Engineer: The target is a DUF3052 domain-containing protein from an unclassified Azospirillum.

Target sequence: MPDTLPETLLLTPGTRARLIGLPKSLAPLFEPLPPGVHLNESGAEPAGWLMLFAKDRPALDAFATVAVSEVAYDGVLWIAHREDHLPADTVRQAMEPFGFDAVAAAPLTEAWMALRFRPKERVAPEI

Starting minibinder: NDEEKFKKEIKKIIKEFMIELAKLQFKIKKRMFELKGKGSKKERKIYEFLYSILKEIRDIIIAIFFMLSQ

In silico complex, binder last:
């Protein structure tokens, strides 16, 4: 069996999750959610899982700081982008000043890819 | 023109400020993570409070950014 989309995106049951800028056309990808996932809840605590949808460079410039601010230190951070509007290298470069490195990619649709980021200090050499 | 140059310069300063604010929040989030199951309840609550305050400041800065974009 291939992994489900939540499994591919590391969205585990019971997680406080946040979606920033989710396009209406992509909403079905996130229905249903894993059991106990609390989507877009307000609170003082950072999210354990977060995806920012950056349709273009202005959206990335405006909301990358929100995404970095909202994700927990040990949380999962994804930035979704369309290669034809926002190349992956541009996304990686935009995240560099925040001290985050890209560590994985996953397709969402034919048009949308997601890049996963971690703080540089948490990126370990792997075998 | 001068107005467009001014707006561009201000947006760059605000973008730089938002990056530094996020870095400060990152340090606070790291301490919140390190204190899980450790430290006093009071210590943990203080860092949660600081995180919340910086989040409010961030929201104000973003609002200023959008006001300048009109």
């Amino acid at each position: 069996m291939p992994d489900t989309l939540p499994e591919t995106l590391l969205l585990t049951p019971g997680t406080r999750a946040r979606l920033i800028g989710l396009p209406k056309s992509l909403a079905p990808l996130f229905e249903p959610l894993p059991p106990g996932v609390h989507l877009n809840e307000s609170g003082a605590e950072p999210a354990g899982w977060l995806m920012l949808f950056a349709k273009d460079r202005p959206a990335l410039d405006a909301f990358a700081t929100v995404a970095v601010s909202e994700v927990a230190y040990d949380g999962v951070l994804w930035i979704a982008h369309r290669e034809d509007h926002l190349p992956a290298d541009t996304v990686r470069q935009a995240m560099e000043p925040f001290g985050f490195d890209a560590v994985a990619a996953a397709p969402l649709t034919e048009a949308w890819m997601a890049l996963r980021f971690r703080p540089k200090e948490r990126v370990a050499p792997e075998i | 023109n001068d107005e467009e140059k001014f707006k561009k310069e201000i947006k760059k300063i605000i973008k730089e400020f938002m990056i530094e604010l996020a870095k400060l929040q990152f340090k606070i989030k790291k301490r919140m993570f390190e204190l899980k199951g450790k430290g006093s309840k009071k210590e943990r609550k203080i860092y949660e409070f600081l995180y919340s305050i910086l989040k409010e400041i961030r929201d104000i800065i973003i609002a200023i950014f959008f006001m300048l974009s009109q």

Analyst: All structures and outcomes here are computed from predicted interfaces, not measured.

Engineer: What does K29W+F33M+F66L do to the binder?

Analyst: It underperforms badly in silico, with no reliable placement on the target. In the starting design, binder Lys29 hydrogen-bonds to the backbone of target Val68, Ser69 and Val71, while Phe33 meets target Tyr73 and Asp74, and Phe66 meets target Phe63. Bulky tryptophan may not suit that polar backbone, but no mutation is isolated.

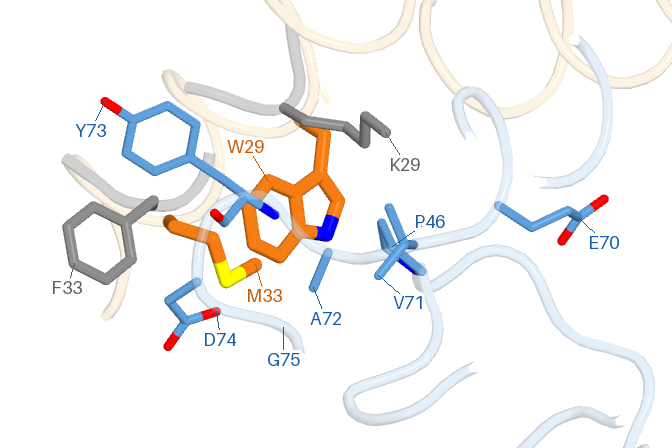
K29W and F33M, laid onto the earlier design's pose near target Pro46, Tyr73 and Asp74, with old side chains gray, new ones orange and target residues blue. These views use one predicted model apiece and draw its polar contacts as dashes; the description keeps to bonds found in a majority of the models.

Engineer: And I62V, in the binder's second helix?

Analyst: The modelled interface improves. Isoleucine rests against target Thr65, whereas valine reaches target Phe63 and Val66. One carbon fewer seems to let it settle into this hydrophobic patch. This design becomes the incumbent.

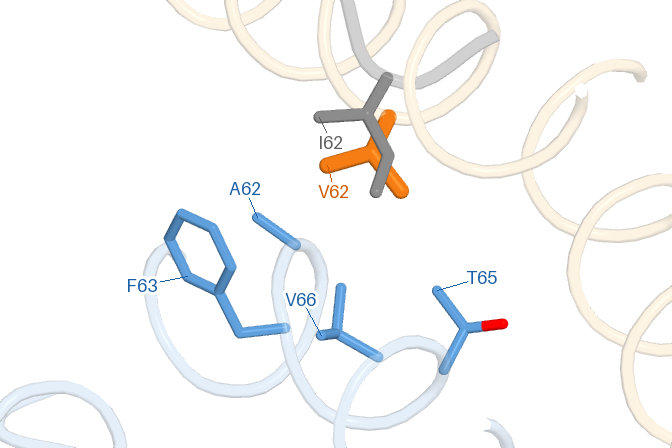
I62V beside target Ala62, Phe63, Thr65 and Val66.

Engineer: What about M32P, in the first helix?

Analyst: Predicted binding is much weaker. Methionine lies against target Pro46, and proline keeps no consistent contact. Lacking a backbone NH, proline probably also disturbs the helix that carries much of the interface.

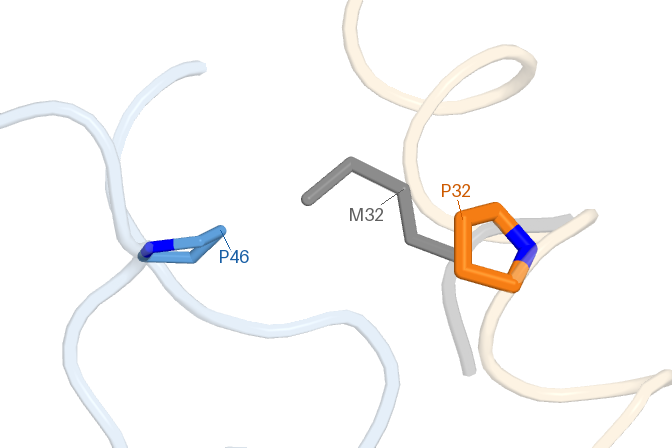
M32P beside target Pro46.

Engineer: How does M18S+F26Y+K29L fare?

Analyst: It underperforms severely in silico and cannot be docked with confidence. The mutations alter Met18, against target Thr65, and Phe26, against target Tyr73, Pro119 and Glu121. Lys29 again gives way to a hydrophobic residue, which is suggestive but not proof.

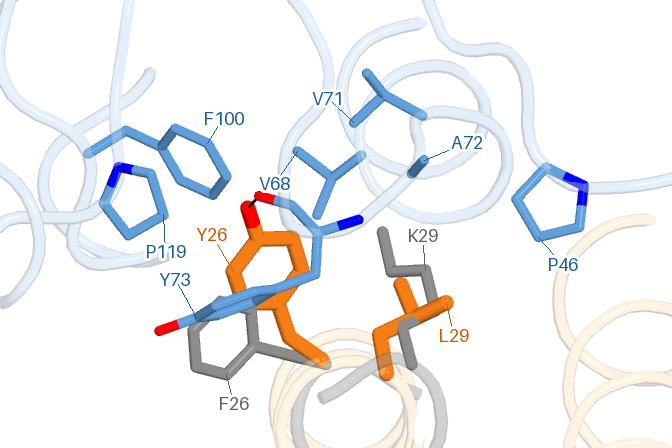
F26Y and K29L near target Pro46, Val68, Val71 and Tyr73.

Engineer: What happens with K30I?

Analyst: The modelled interface deteriorates sharply. Lysine both leans on target Tyr73 and forms a salt bridge with target Glu121. Isoleucine preserves only the tyrosine contact, so the missing charge is a plausible cause.

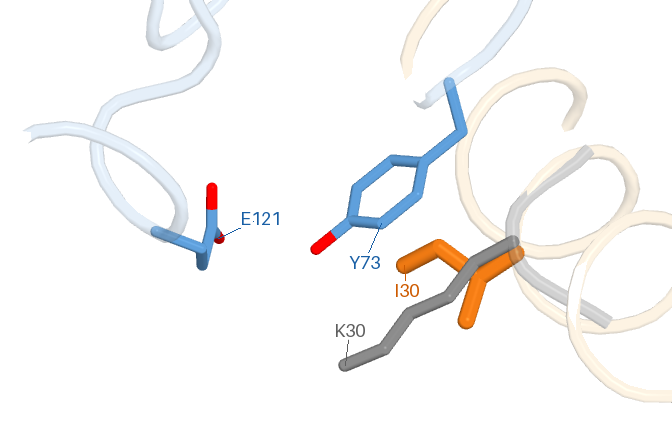
K30I with target Tyr73 and Glu121.

Engineer: And K30S at the same position?

Analyst: Predicted binding is weaker, though the drop is smaller. Serine also touches target Tyr73 without replacing the salt bridge. A small polar group may be less awkward beside the target's glutamate than a branched hydrocarbon.

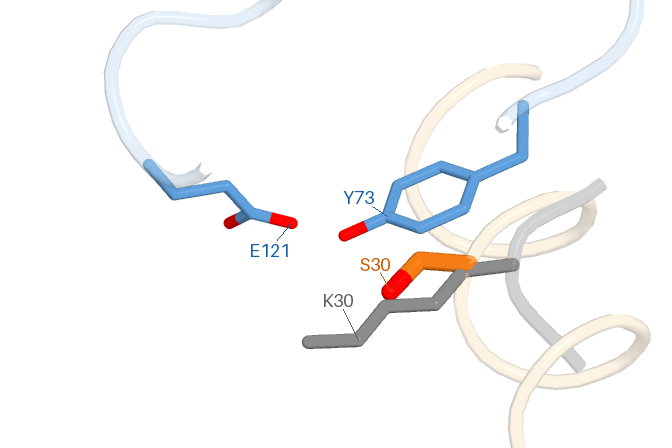
K30S with target Tyr73 and Glu121.

Engineer: What does Y51L do in the second helix?

Analyst: It performs about the same in silico, so the incumbent stays. Tyrosine covers target Ala44 and Pro46 and hydrogen-bonds to the backbone of target Ser69, while leucine makes no lasting contact. The contacts don't explain why that costs so little.

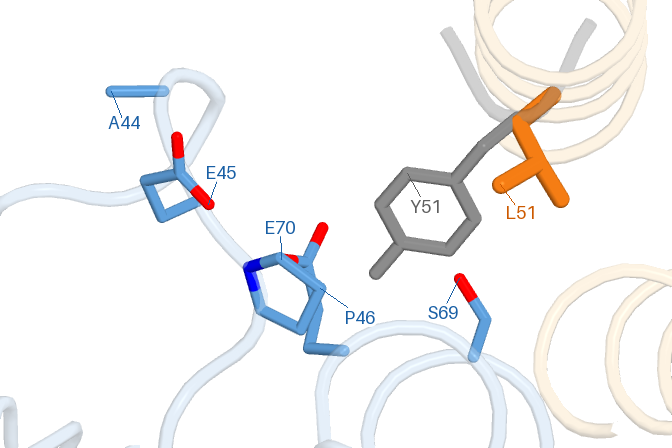
Y51L near target Ala44, Pro46 and Ser69.

Engineer: How about Q25I, in the first helix?

Analyst: Predicted binding is stronger. Glutamine's hydrogen bond to target Ser69 gives way to isoleucine packing against the same residue, and binder Lys29 trades its bond to that serine's backbone for packing too. A snug fit may be worth more here than a hydrogen bond that water could equally supply. Q25I joins I62V in the incumbent.

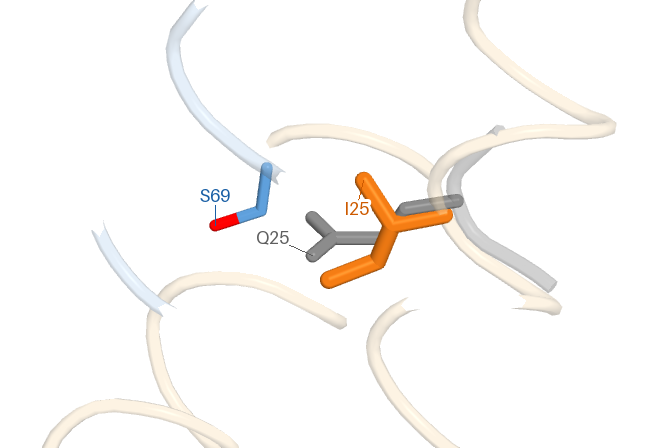
Q25I against target Ser69.

Engineer: What comes of K15N+F26I+K30Y?

Analyst: The variant underperforms in silico. Asn15 only grazes target Asp61, where lysine makes a salt bridge, and Tyr30 keeps target Tyr73 but loses the bridge to Glu121. Ile26 shifts from the target's Tyr73 region to Val68 and Phe98. The result fits the earlier losses at position 30, though the blame may be shared.

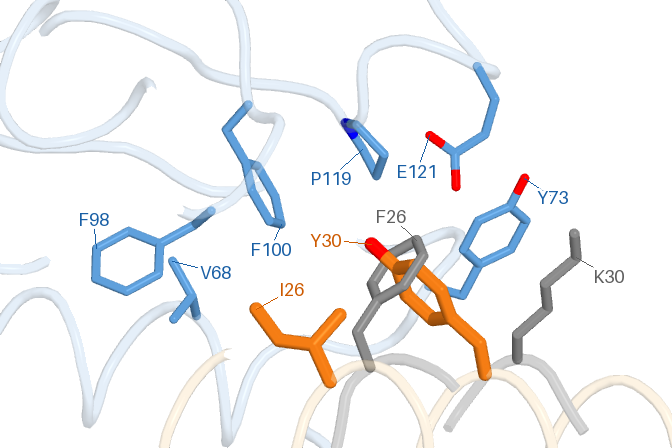
F26I and K30Y near target Val68, Tyr73, Phe98 and Glu121.

Engineer: And I19V+F33I+V62I?

Analyst: The modelled interface deteriorates greatly. Val19 retains target Pro97 and Phe98, but Ile33 holds only target Tyr73, losing Asp74. Ile62 merely brushes target Ala62 and Val66 and loses Phe63. Undoing I62V probably contributes, although the other mutations may matter too.

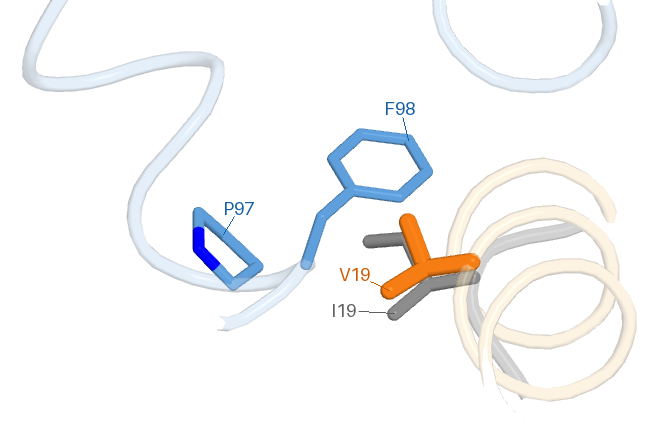
I19V beside target Pro97 and Phe98.

Engineer: What does F33Y do alone?

Analyst: Predicted binding is essentially unchanged, and the mutation is not kept. Either ring sits against target Tyr73 and Asp74, and the added hydroxyl finds no hydrogen-bond partner on the target.

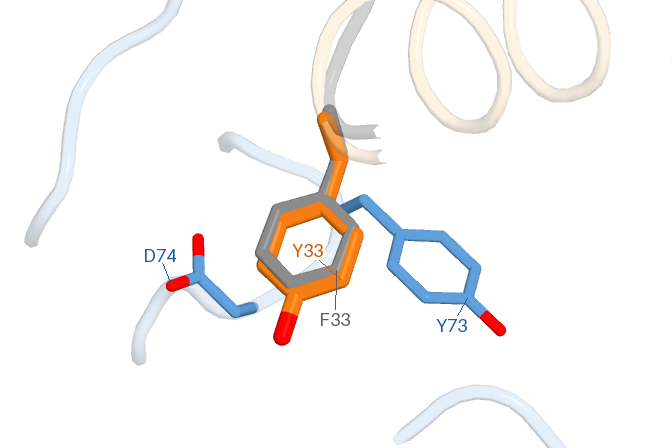
F33Y with target Tyr73 and Asp74.

Engineer: And K29V alone?

Analyst: It underperforms drastically in silico, leaving no trustworthy binding pose. The incumbent's lysine runs past target Pro46 and Ser69 and bonds to the backbone of target Val68 and Val71. Valine is short, nonpolar and a poorer helix former. This isolates position 29, and suggests that hydrophobic residues there could also account for the earlier lost poses.

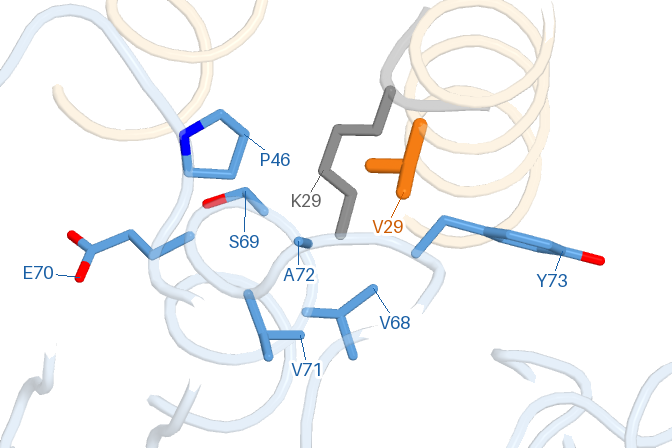
K29V near target Pro46, Val68, Ser69 and Val71.

Engineer: How does F26M+S52Q+F65V compare?

Analyst: Predicted binding is far weaker. Met26 moves to target Val68 and Phe100, and Gln52 adds a hydrogen bond to the backbone of target Ala44. However, Val65 loses the phenylalanine's contacts with target Asp61 and Ala62, and binder Val62 loses target Phe63. Loosening the second helix may be the cost, but the mutations can't be separated.

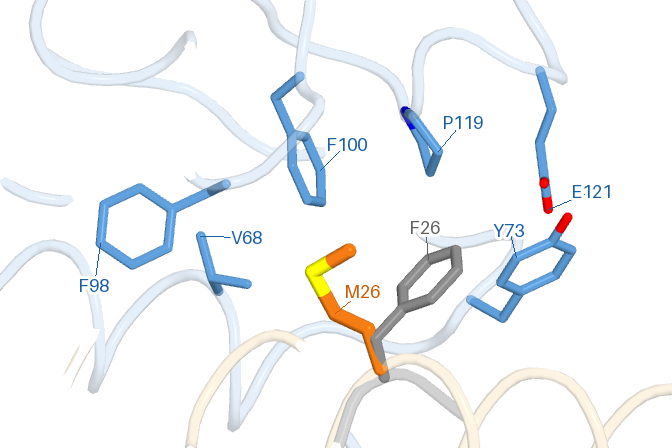
F26M near target Val68, Tyr73 and Phe100.

Engineer: What about F33D+Y51W+F66L?

Analyst: The modelled interface holds roughly level, so the incumbent remains. Asp33 replaces ring packing with a like charge near target Asp74. Trp51 keeps the tyrosine's contacts and adds target Glu45, while Leu66 keeps target Phe63 and adds Ala62. Those additions may offset the repulsion, or these positions may simply be tolerant.

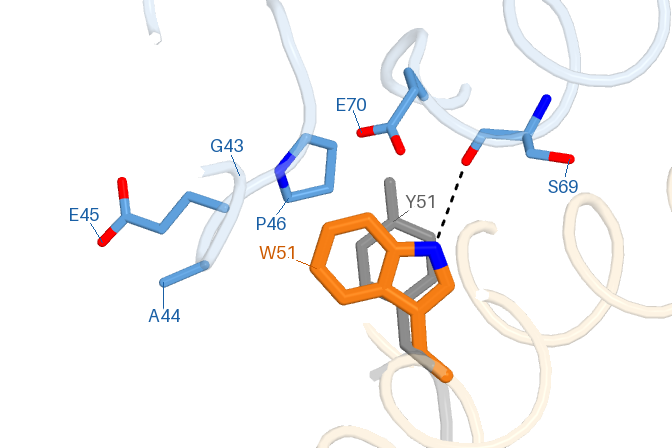
Y51W near target Ala44, Glu45, Pro46 and Ser69.

Engineer: And F26Y+K29E+K55R?

Analyst: It ties with the incumbent in silico and is not adopted. Glu29 touches only target Pro46, giving up lysine's hydrogen bonds, while Tyr26 gains one to the backbone of target Tyr73. Arg55 keeps the salt bridge to target Glu70 and bonds to the backbone of Gly43, but approaches the target's like-charged Arg18. Lys29's bonds thus appear dispensable in this combination, where the replacement is still polar.

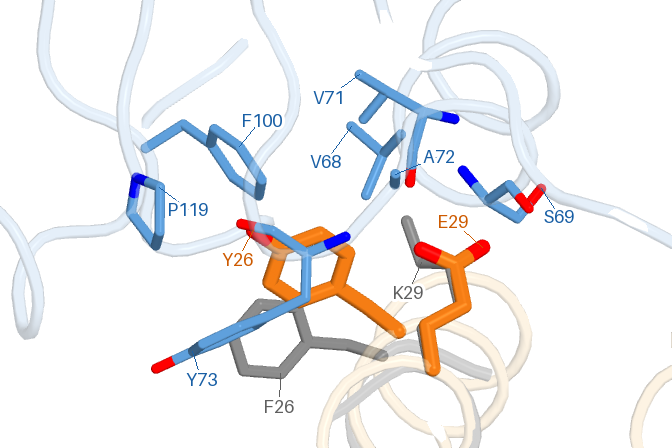
K29E and F26Y near target Val68, Ser69, Val71 and Tyr73.

Engineer: What is the effect of K15H?

Analyst: Predicted binding hardly moves, and lysine stays. Histidine rests against target Asp61 without the salt bridge, but also avoids lysine's like-charge encounter with target Arg57. The two effects may cancel.

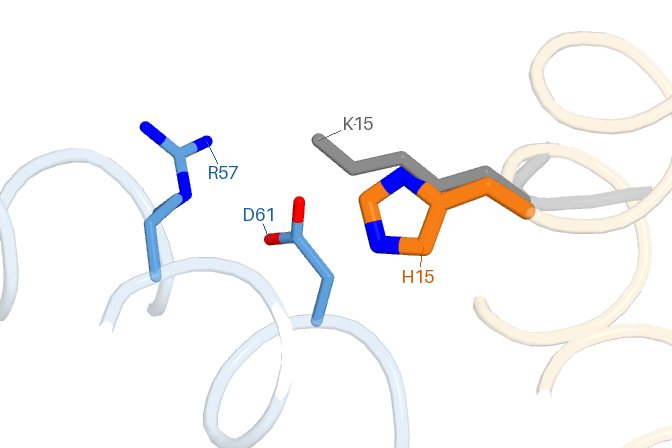
K15H with target Arg57 and Asp61.

Engineer: How does K15E+A22E+Y51R turn out?

Analyst: The modelled interface deteriorates. Glu22 adds hydrogen bonds to target Thr65 and Ser69, and Arg51 gains a salt bridge with target Glu70. Yet Glu15 faces the negative target Asp61, and Glu22 puts a charge against target Phe98, where alanine sits in the incumbent. Poorly placed acids could outweigh the new bonds.

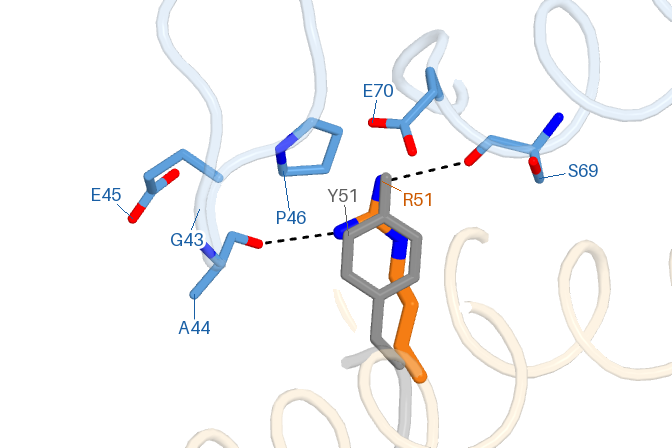
Y51R near target Ala44, Pro46, Ser69 and Glu70.

Engineer: What about F26M+F33Y+R58L?

Analyst: It outperforms the incumbent in silico and replaces it. Met26 leaves target Tyr73, Pro119 and Glu121 for the hydrophobic Val68, Phe98 and Phe100, while Tyr33 preserves the old ring's contacts. Leu58 keeps only target Thr65, shedding arginine's contact with Val66, hydrogen bond to Ser69 and salt bridge with Glu70. Flexible methionine may fit its patch well, but F26M also appears in a much poorer variant and F33Y alone is neutral, so the credit goes to the combination.

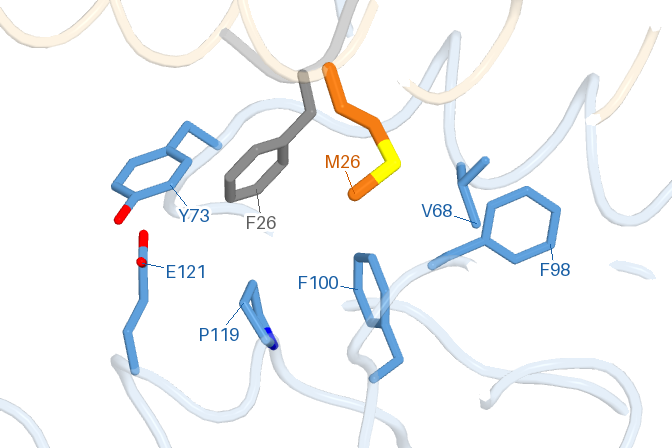
F26M near target Val68, Tyr73, Phe98 and Phe100.

Engineer: And K29N?

Analyst: The modelled interface is about as good, so lysine stays. Asparagine keeps target Pro46 and the hydrogen bonds to the backbone of target Ser69 and Val71, losing the one to Val68. Polarity seems to matter more here than charge. Binder Lys30 also loses its bridge to target Glu121 at no clear cost, so that bridge may not be the whole story at position 30.

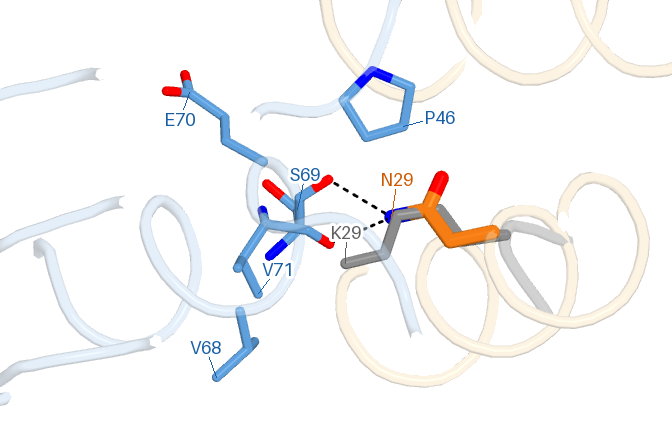
K29N near target Pro46, Val68, Ser69 and Val71.

Engineer: Which design is best overall?

Analyst: The one carrying Q25I+F26M+F33Y+R58L+I62V. It far outperforms the start in silico, and its interface is predicted with confidence.

Final sequence: NDEEKFKKEIKKIIKEFMIELAKLIMKIKKRMYELKGKGSKKERKIYEFLYSILKEILDIIVAIFFMLSQ

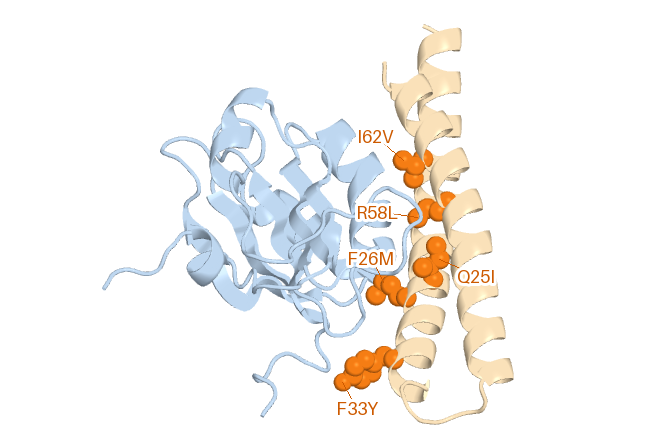
The whole final complex, with the target pale blue, the binder pale orange and side chains that differ from the start as orange spheres.

Engineer: What does this target want from a binder?

Analyst: The predictions favor an unbroken first helix with a polar residue at binder position 29, facing the target backbone from Val68 to Val71. Lysine serves, asparagine matches it, and glutamate is tolerated in combination. At position 30 they favor lysine, beside target Tyr73 and Glu121.

Nonpolar packing supplies much of the rest. Binder Ile25 covers target Ser69, Ile19, Ala22 and Met26 gather around target Phe98, and Val62, Phe65 and Phe66 cover the target helix around Ala62 and Phe63. The single mutations support isoleucine at 25 and valine at 62, while Met26 and Leu58 are supported only in combination. Positions 33 and 51 look more forgiving.

The predictions argue against hydrophobic residues at 29, proline at 32 and replacing Lys30. More tentatively, they disfavor acids at 15 and 22 and a small side chain at 65. Extra hydrogen bonds and salt bridges do not by themselves guarantee stronger predicted binding.